The target is the protein annotated as RNA signal recognition particle 4.5S RNA.

Target sequence: MDKYIDGFLLCVPKANLETYKKMATHAEGIWREHGALDYREGVADDIDGEGFASFSAAAGAREGEVVVFAWILYPSKEARNSINAKVMSDPRLAEMCCEGVFDVKRMCWGGFATLVGN

Starting minibinder sequence: GKKEVEKEILELLKKALDQSDKGLKKLQKVEKDPEKKKLIKETLELTKELNEIIKAVEEGKIEFDDVNEYLLYNIMYIRLQLFQLKSSN

Every structure and outcome below comes from a computational prediction, and none was measured in an experiment.

## Mutant 1: position 88

Changing S to H at position 88, in the binder's C-terminal tail, left computed binding about level. The serine had only grazed target E99, and the histidine made similarly faint contact with target C97. The starting design remained the incumbent, meaning the best design so far.

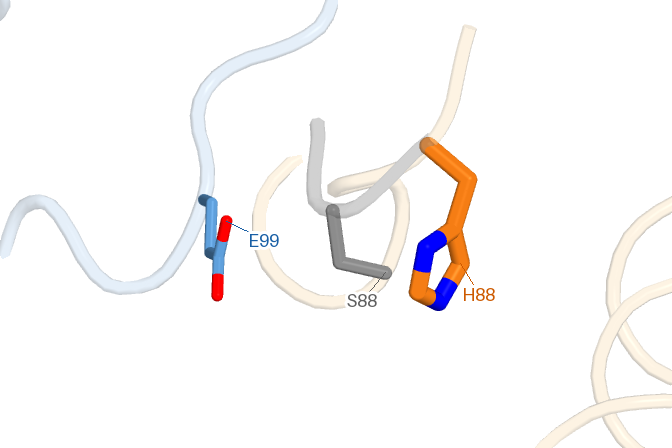
S to H at position 88 near target E99, with the old side chain in gray, the new one in orange and the target in blue. Dashes in these pictures mark polar contacts in a single prediction; some don't hold up in repeat predictions, and the text doesn't count them.

## Mutant 2: position 73

Y to H at position 73, in helix 3, was predicted to be tolerated. The tyrosine had hydrogen-bonded to target R80 and the G111 backbone while lying against W109 and G110. The smaller histidine kept only the W109 contact, which suggests that those hydrogen bonds added little. With no gain, the incumbent stayed.

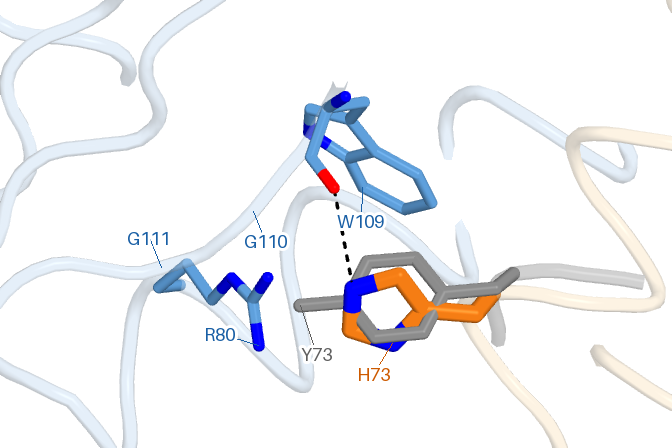
Y to H at position 73, with target R80, W109, G110 and G111.

## Mutant 3: positions 8 and 36

This mutant combined E to W at position 8 with K to R at position 36, and computed binding went down. In helix 1, the tryptophan reached target K86, whereas the glutamate had no stable partner. In helix 2, the arginine preserved the salt bridge to target E99. Binder Y73 lost touch with target G110, but the contacts did not clearly explain the decline. Neither mutation was tested alone, and both were dropped.

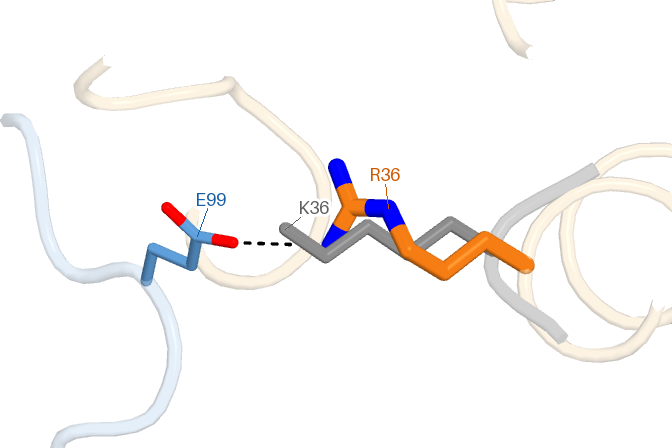
K to R at position 36, with target E99.

## Mutant 4: position 84

Q to M at position 84, near the end of helix 3, was predicted to boost binding. The glutamine had hydrogen-bonded to the backbone of target V101 and F102 and touched V104. The methionine instead nestled among target M23, C98, G100, V101 and F102, and its backbone hydrogen-bonded to that of G100. A flexible, nonpolar side chain probably suited this largely hydrophobic site better than an amide did. This mutant became the incumbent.

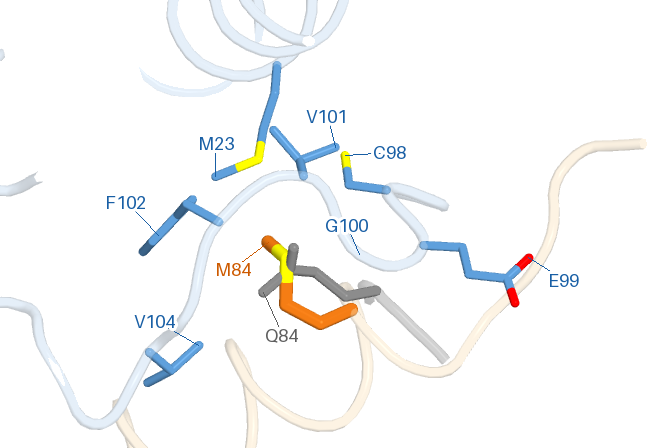
Q to M at position 84, with target M23, C98 through F102, and V104.

## Mutant 5: position 83

Computed binding went up with F to I at position 83, also in helix 3. The isoleucine retained the phenylalanine's contacts with target L93 and M96 and its backbone hydrogen bond to C98, and it also rested against C98. Binder K86 gained its own backbone bond to that cysteine. The smaller, branched side chain may have let the target loop settle closer to the binder. The mutation was carried forward alongside binder M84.

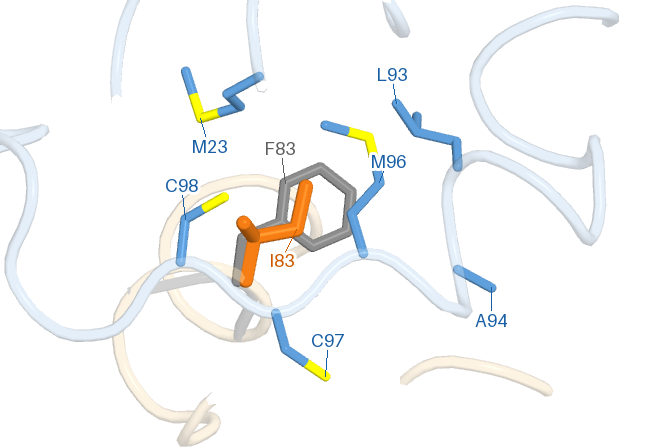
F to I at position 83, with target M23, L93, A94 and M96 through C98.

## Mutant 6: positions 13 and 79

L to Y at position 13 and R to I at position 79 together came out ahead in the prediction. In helix 1, the tyrosine kept the leucine's contact with target A85 and extended to M88. In helix 3, the arginine had hydrogen-bonded to the target M88 backbone and touched A94, whereas the isoleucine made nonpolar contacts with M88, L93 and A94.

Better coverage of the hydrophobic surface around target M88 is a plausible reason, though the gain cannot be assigned to either mutation alone. Both joined the incumbent.

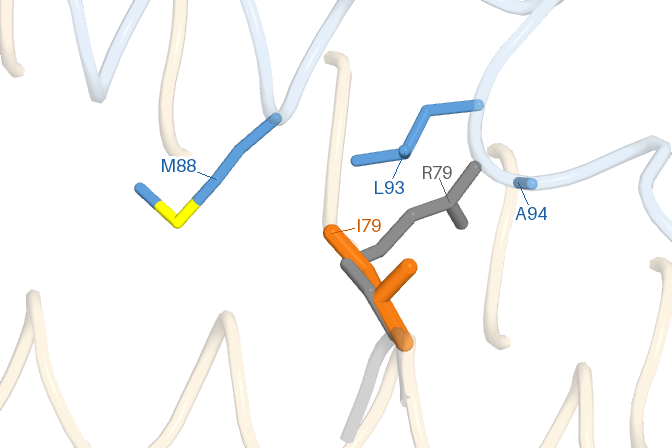
R to I at position 79, with target M88, L93 and A94.

## Mutant 7: positions 68 and 84

Pairing N to Q at position 68 with M to Y at position 84, both in helix 3, was predicted to be damaging. The glutamine hydrogen-bonded to target N81, which the asparagine had hardly reached. The tyrosine, however, gave up the methionine's contacts with target M23, V101 and F102 and its backbone bond to G100. The salt bridge from binder K36 to target E99 also disappeared. A rigid ring may have fitted poorly where methionine could bend, although this pair did not isolate that effect. The incumbent was kept.

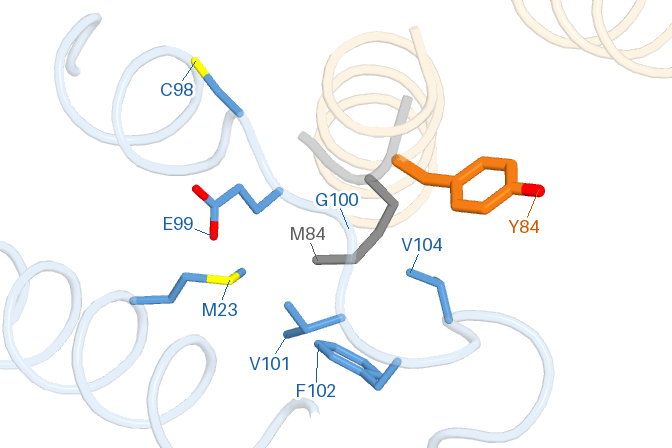
M to Y at position 84, with target M23, C98 through F102, and V104.

## Mutant 8: position 84

On its own, M to K at position 84 was predicted to diminish binding. Like the tyrosine, the lysine merely brushed target G100, and binder K36 again lost its salt bridge to target E99. Lysine is as flexible as methionine, so flexibility alone was apparently not enough. The likely problem was the cost of burying a charge among nonpolar groups. The incumbent kept its methionine.

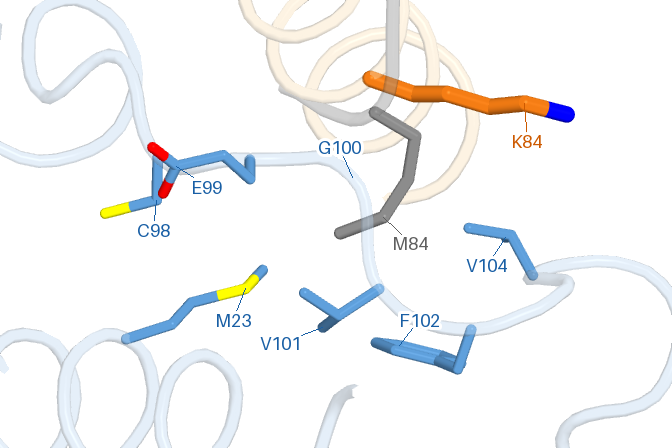
M to K at position 84, with target M23, C98 through F102, and V104.

## Mutant 9: position 72

L to Q at position 72, in helix 3, made no real difference to computed binding. The leucine had sat against target N84, M88 and W109, while the glutamine hydrogen-bonded to target N81 and N84. At this border between polar and nonpolar surface, one kind of interaction may have compensated for the other. The mutation was not retained.

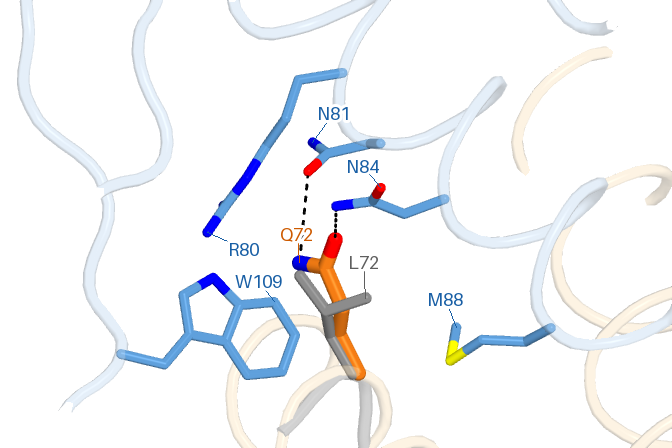
L to Q at position 72, with target R80, N81, N84, M88 and W109.

## Mutant 10: position 81

With Q to E at position 81, in helix 3, the design came out about even in the prediction. The glutamate kept the contact with target V104 and added a salt bridge to K105. Surface ion pairs often return little more than it costs to strip away their water, which may have been the case here. The incumbent stood.

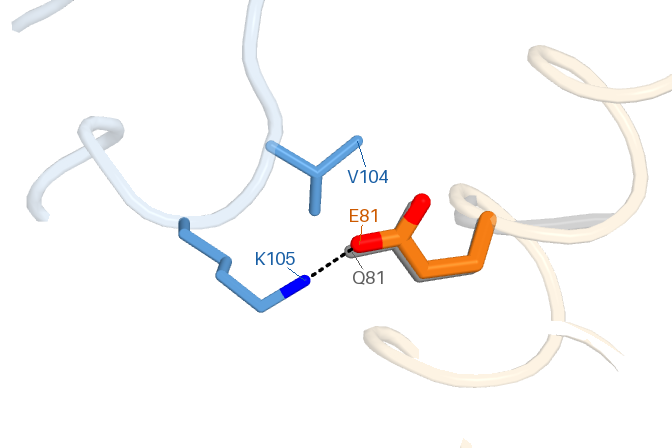
Q to E at position 81, with target V104 and K105.

## Mutant 11: position 15

K to L at position 15, in helix 1, was predicted to be tolerated but was not carried forward. Both side chains leaned on target S89, so this contact did not seem to need a positive charge.

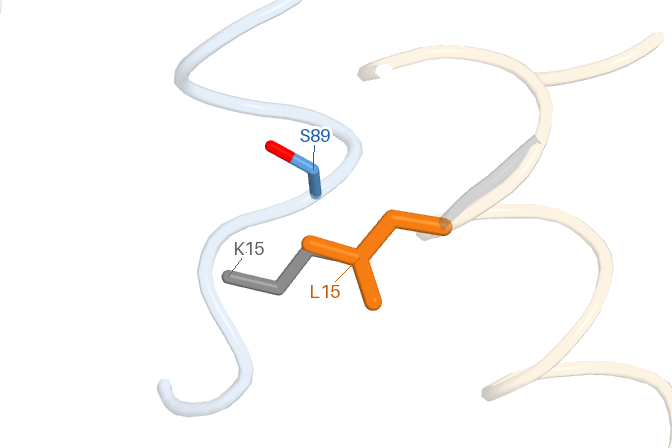
K to L at position 15, with target S89.

## Mutant 12: position 77

Computed binding held steady after Y to W at position 77, in helix 3. The tryptophan covered target V104 and K105 just as the tyrosine had, and its larger ring found no new partner. The incumbent was unchanged.

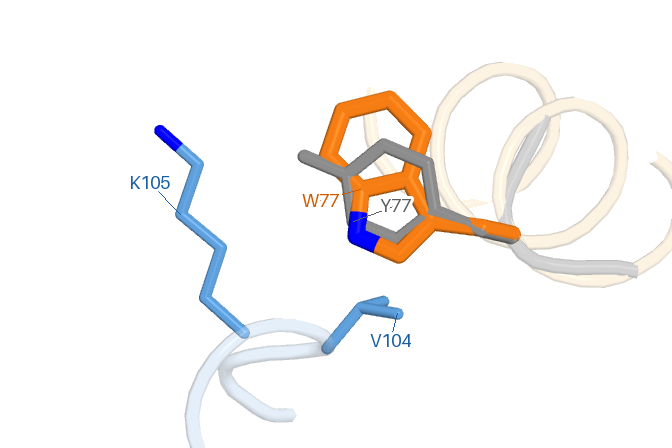
Y to W at position 77, with target V104 and K105.

## Mutant 13: positions 73 and 88

Y to H at position 73 plus S to N at position 88 finished level with the incumbent in the prediction. The histidine again kept only target W109 from the tyrosine's partners. In the tail, the asparagine touched target C97 but lacked the serine's hydrogen bond to its backbone. The lost bonds appeared dispensable, and neither mutation was adopted.

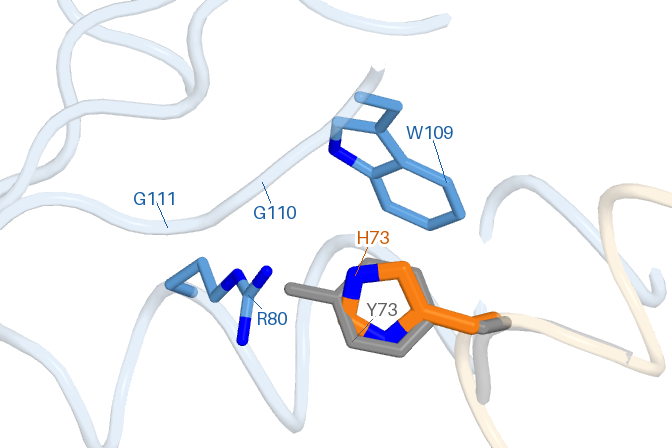
Y to H at position 73, with target R80, W109, G110 and G111.

## Mutant 14: position 12

L to R at position 12, in helix 1, was predicted to be neutral. The arginine preserved the leucine's contacts with target A85, K86 and S89 and added a hydrogen bond to S89. Its aliphatic stem probably stood in for the leucine, which stayed in the incumbent.

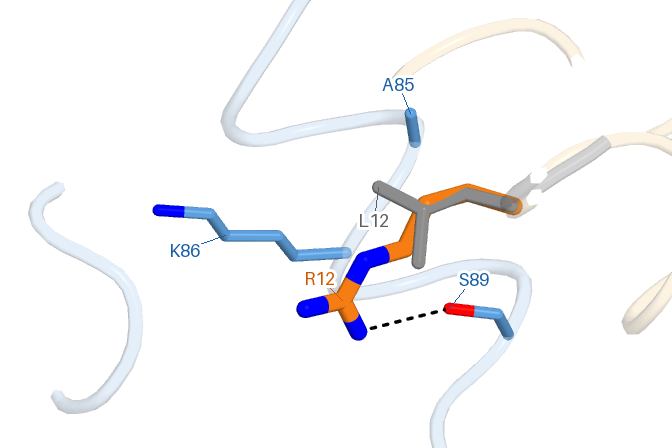
L to R at position 12, with target A85, K86 and S89.

## Mutant 15: position 9

Changing I to Y at position 9, also in helix 1, left computed binding much as it was. Both residues lay along target N81, S82 and A85, and the tyrosine added a hydrogen bond to the S82 backbone. Meanwhile, binder L72 lost contact with target W109, possibly offsetting any benefit. The isoleucine was kept.

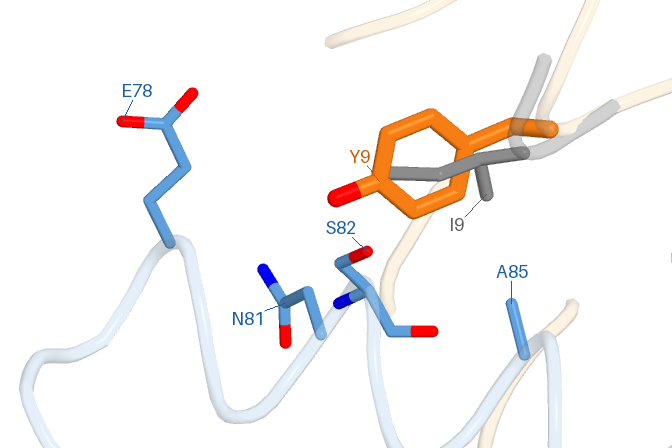
I to Y at position 9, with target E78, N81, S82 and A85.

## Mutant 16: position 39

L to E at position 39, in helix 2, was predicted to be tolerated. The glutamate formed a salt bridge with target K105, which the leucine had only skimmed. As at binder position 81, pairing a charge with this lysine brought no predicted advantage, so the incumbent remained.

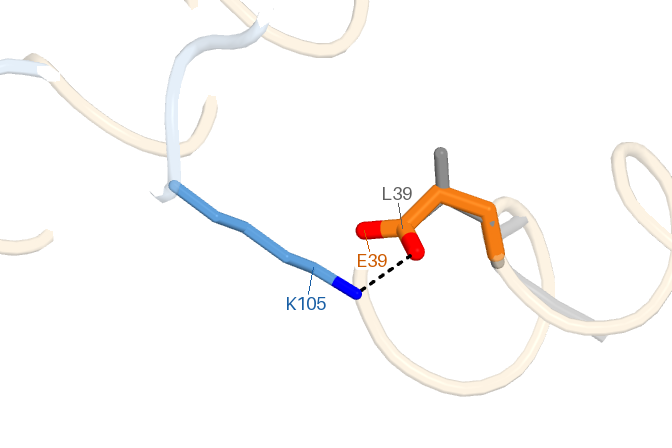
L to E at position 39, with target K105.

## Mutant 17: positions 12 and 73

Computed binding was essentially unchanged by L to N at position 12 together with Y to H at position 73. The asparagine maintained the contacts with target A85, K86 and S89 and hydrogen-bonded to S89, while the histidine once more touched only target W109. This agreed with the tolerance seen at each position separately, and neither mutation was kept.

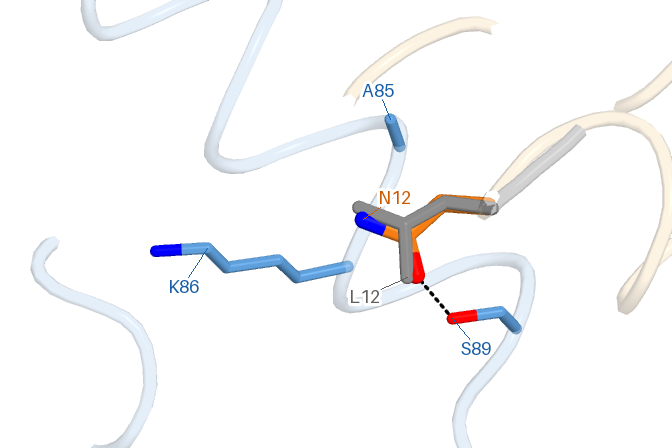
L to N at position 12, with target A85, K86 and S89.

## The best design and what the predictions favor

The last incumbent came from mutant 6 and carried Y13, I79, I83 and M84. It came out far ahead of the starting design in the prediction, with a confidently modelled interface.

Final sequence: GKKEVEKEILELYKKALDQSDKGLKKLQKVEKDPEKKKLIKETLELTKELNEIIKAVEEGKIEFDDVNEYLLYNIMYIILQLIMLKSSN

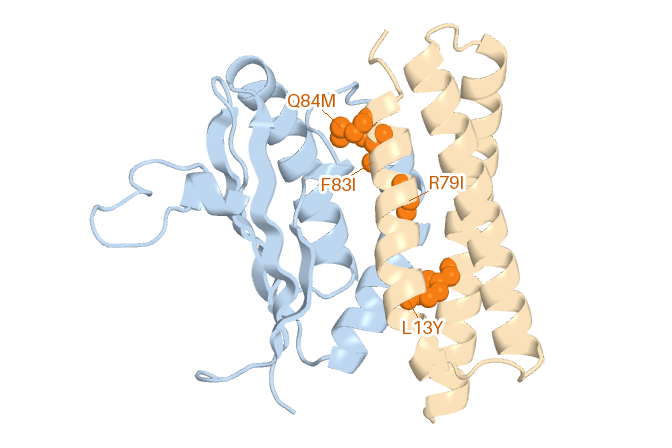
The whole final complex, with the target in pale blue, the binder in pale orange and the side chains that differ from the start as orange spheres.

Against this target, the predictions favored a nonpolar face on binder helix 3. The clearest preferences were a flexible, uncharged methionine at position 84, against target M23, V101 and F102, and a compact isoleucine at 83, against target M96 and C98. Binder I79 and Y13 were predicted to be advantageous as a pair around target M88. Binder I75, M76 and L80 completed the hydrophobic face but were never varied, and backbone hydrogen bonds tied the binder's C-terminal end to the target loop around C98.

Binder positions 9, 12, 15, 72, 73 and 77 accepted the alternatives tried, although only aromatic rings were tested at 73 and 77. Extra hydrogen bonds at these sites and salt bridges to target K105 did not raise computed binding. The predictions favor keeping the close nonpolar fit and avoiding lysine at binder position 84, probably a bulky ring there too, and the combination of binder W8 and R36.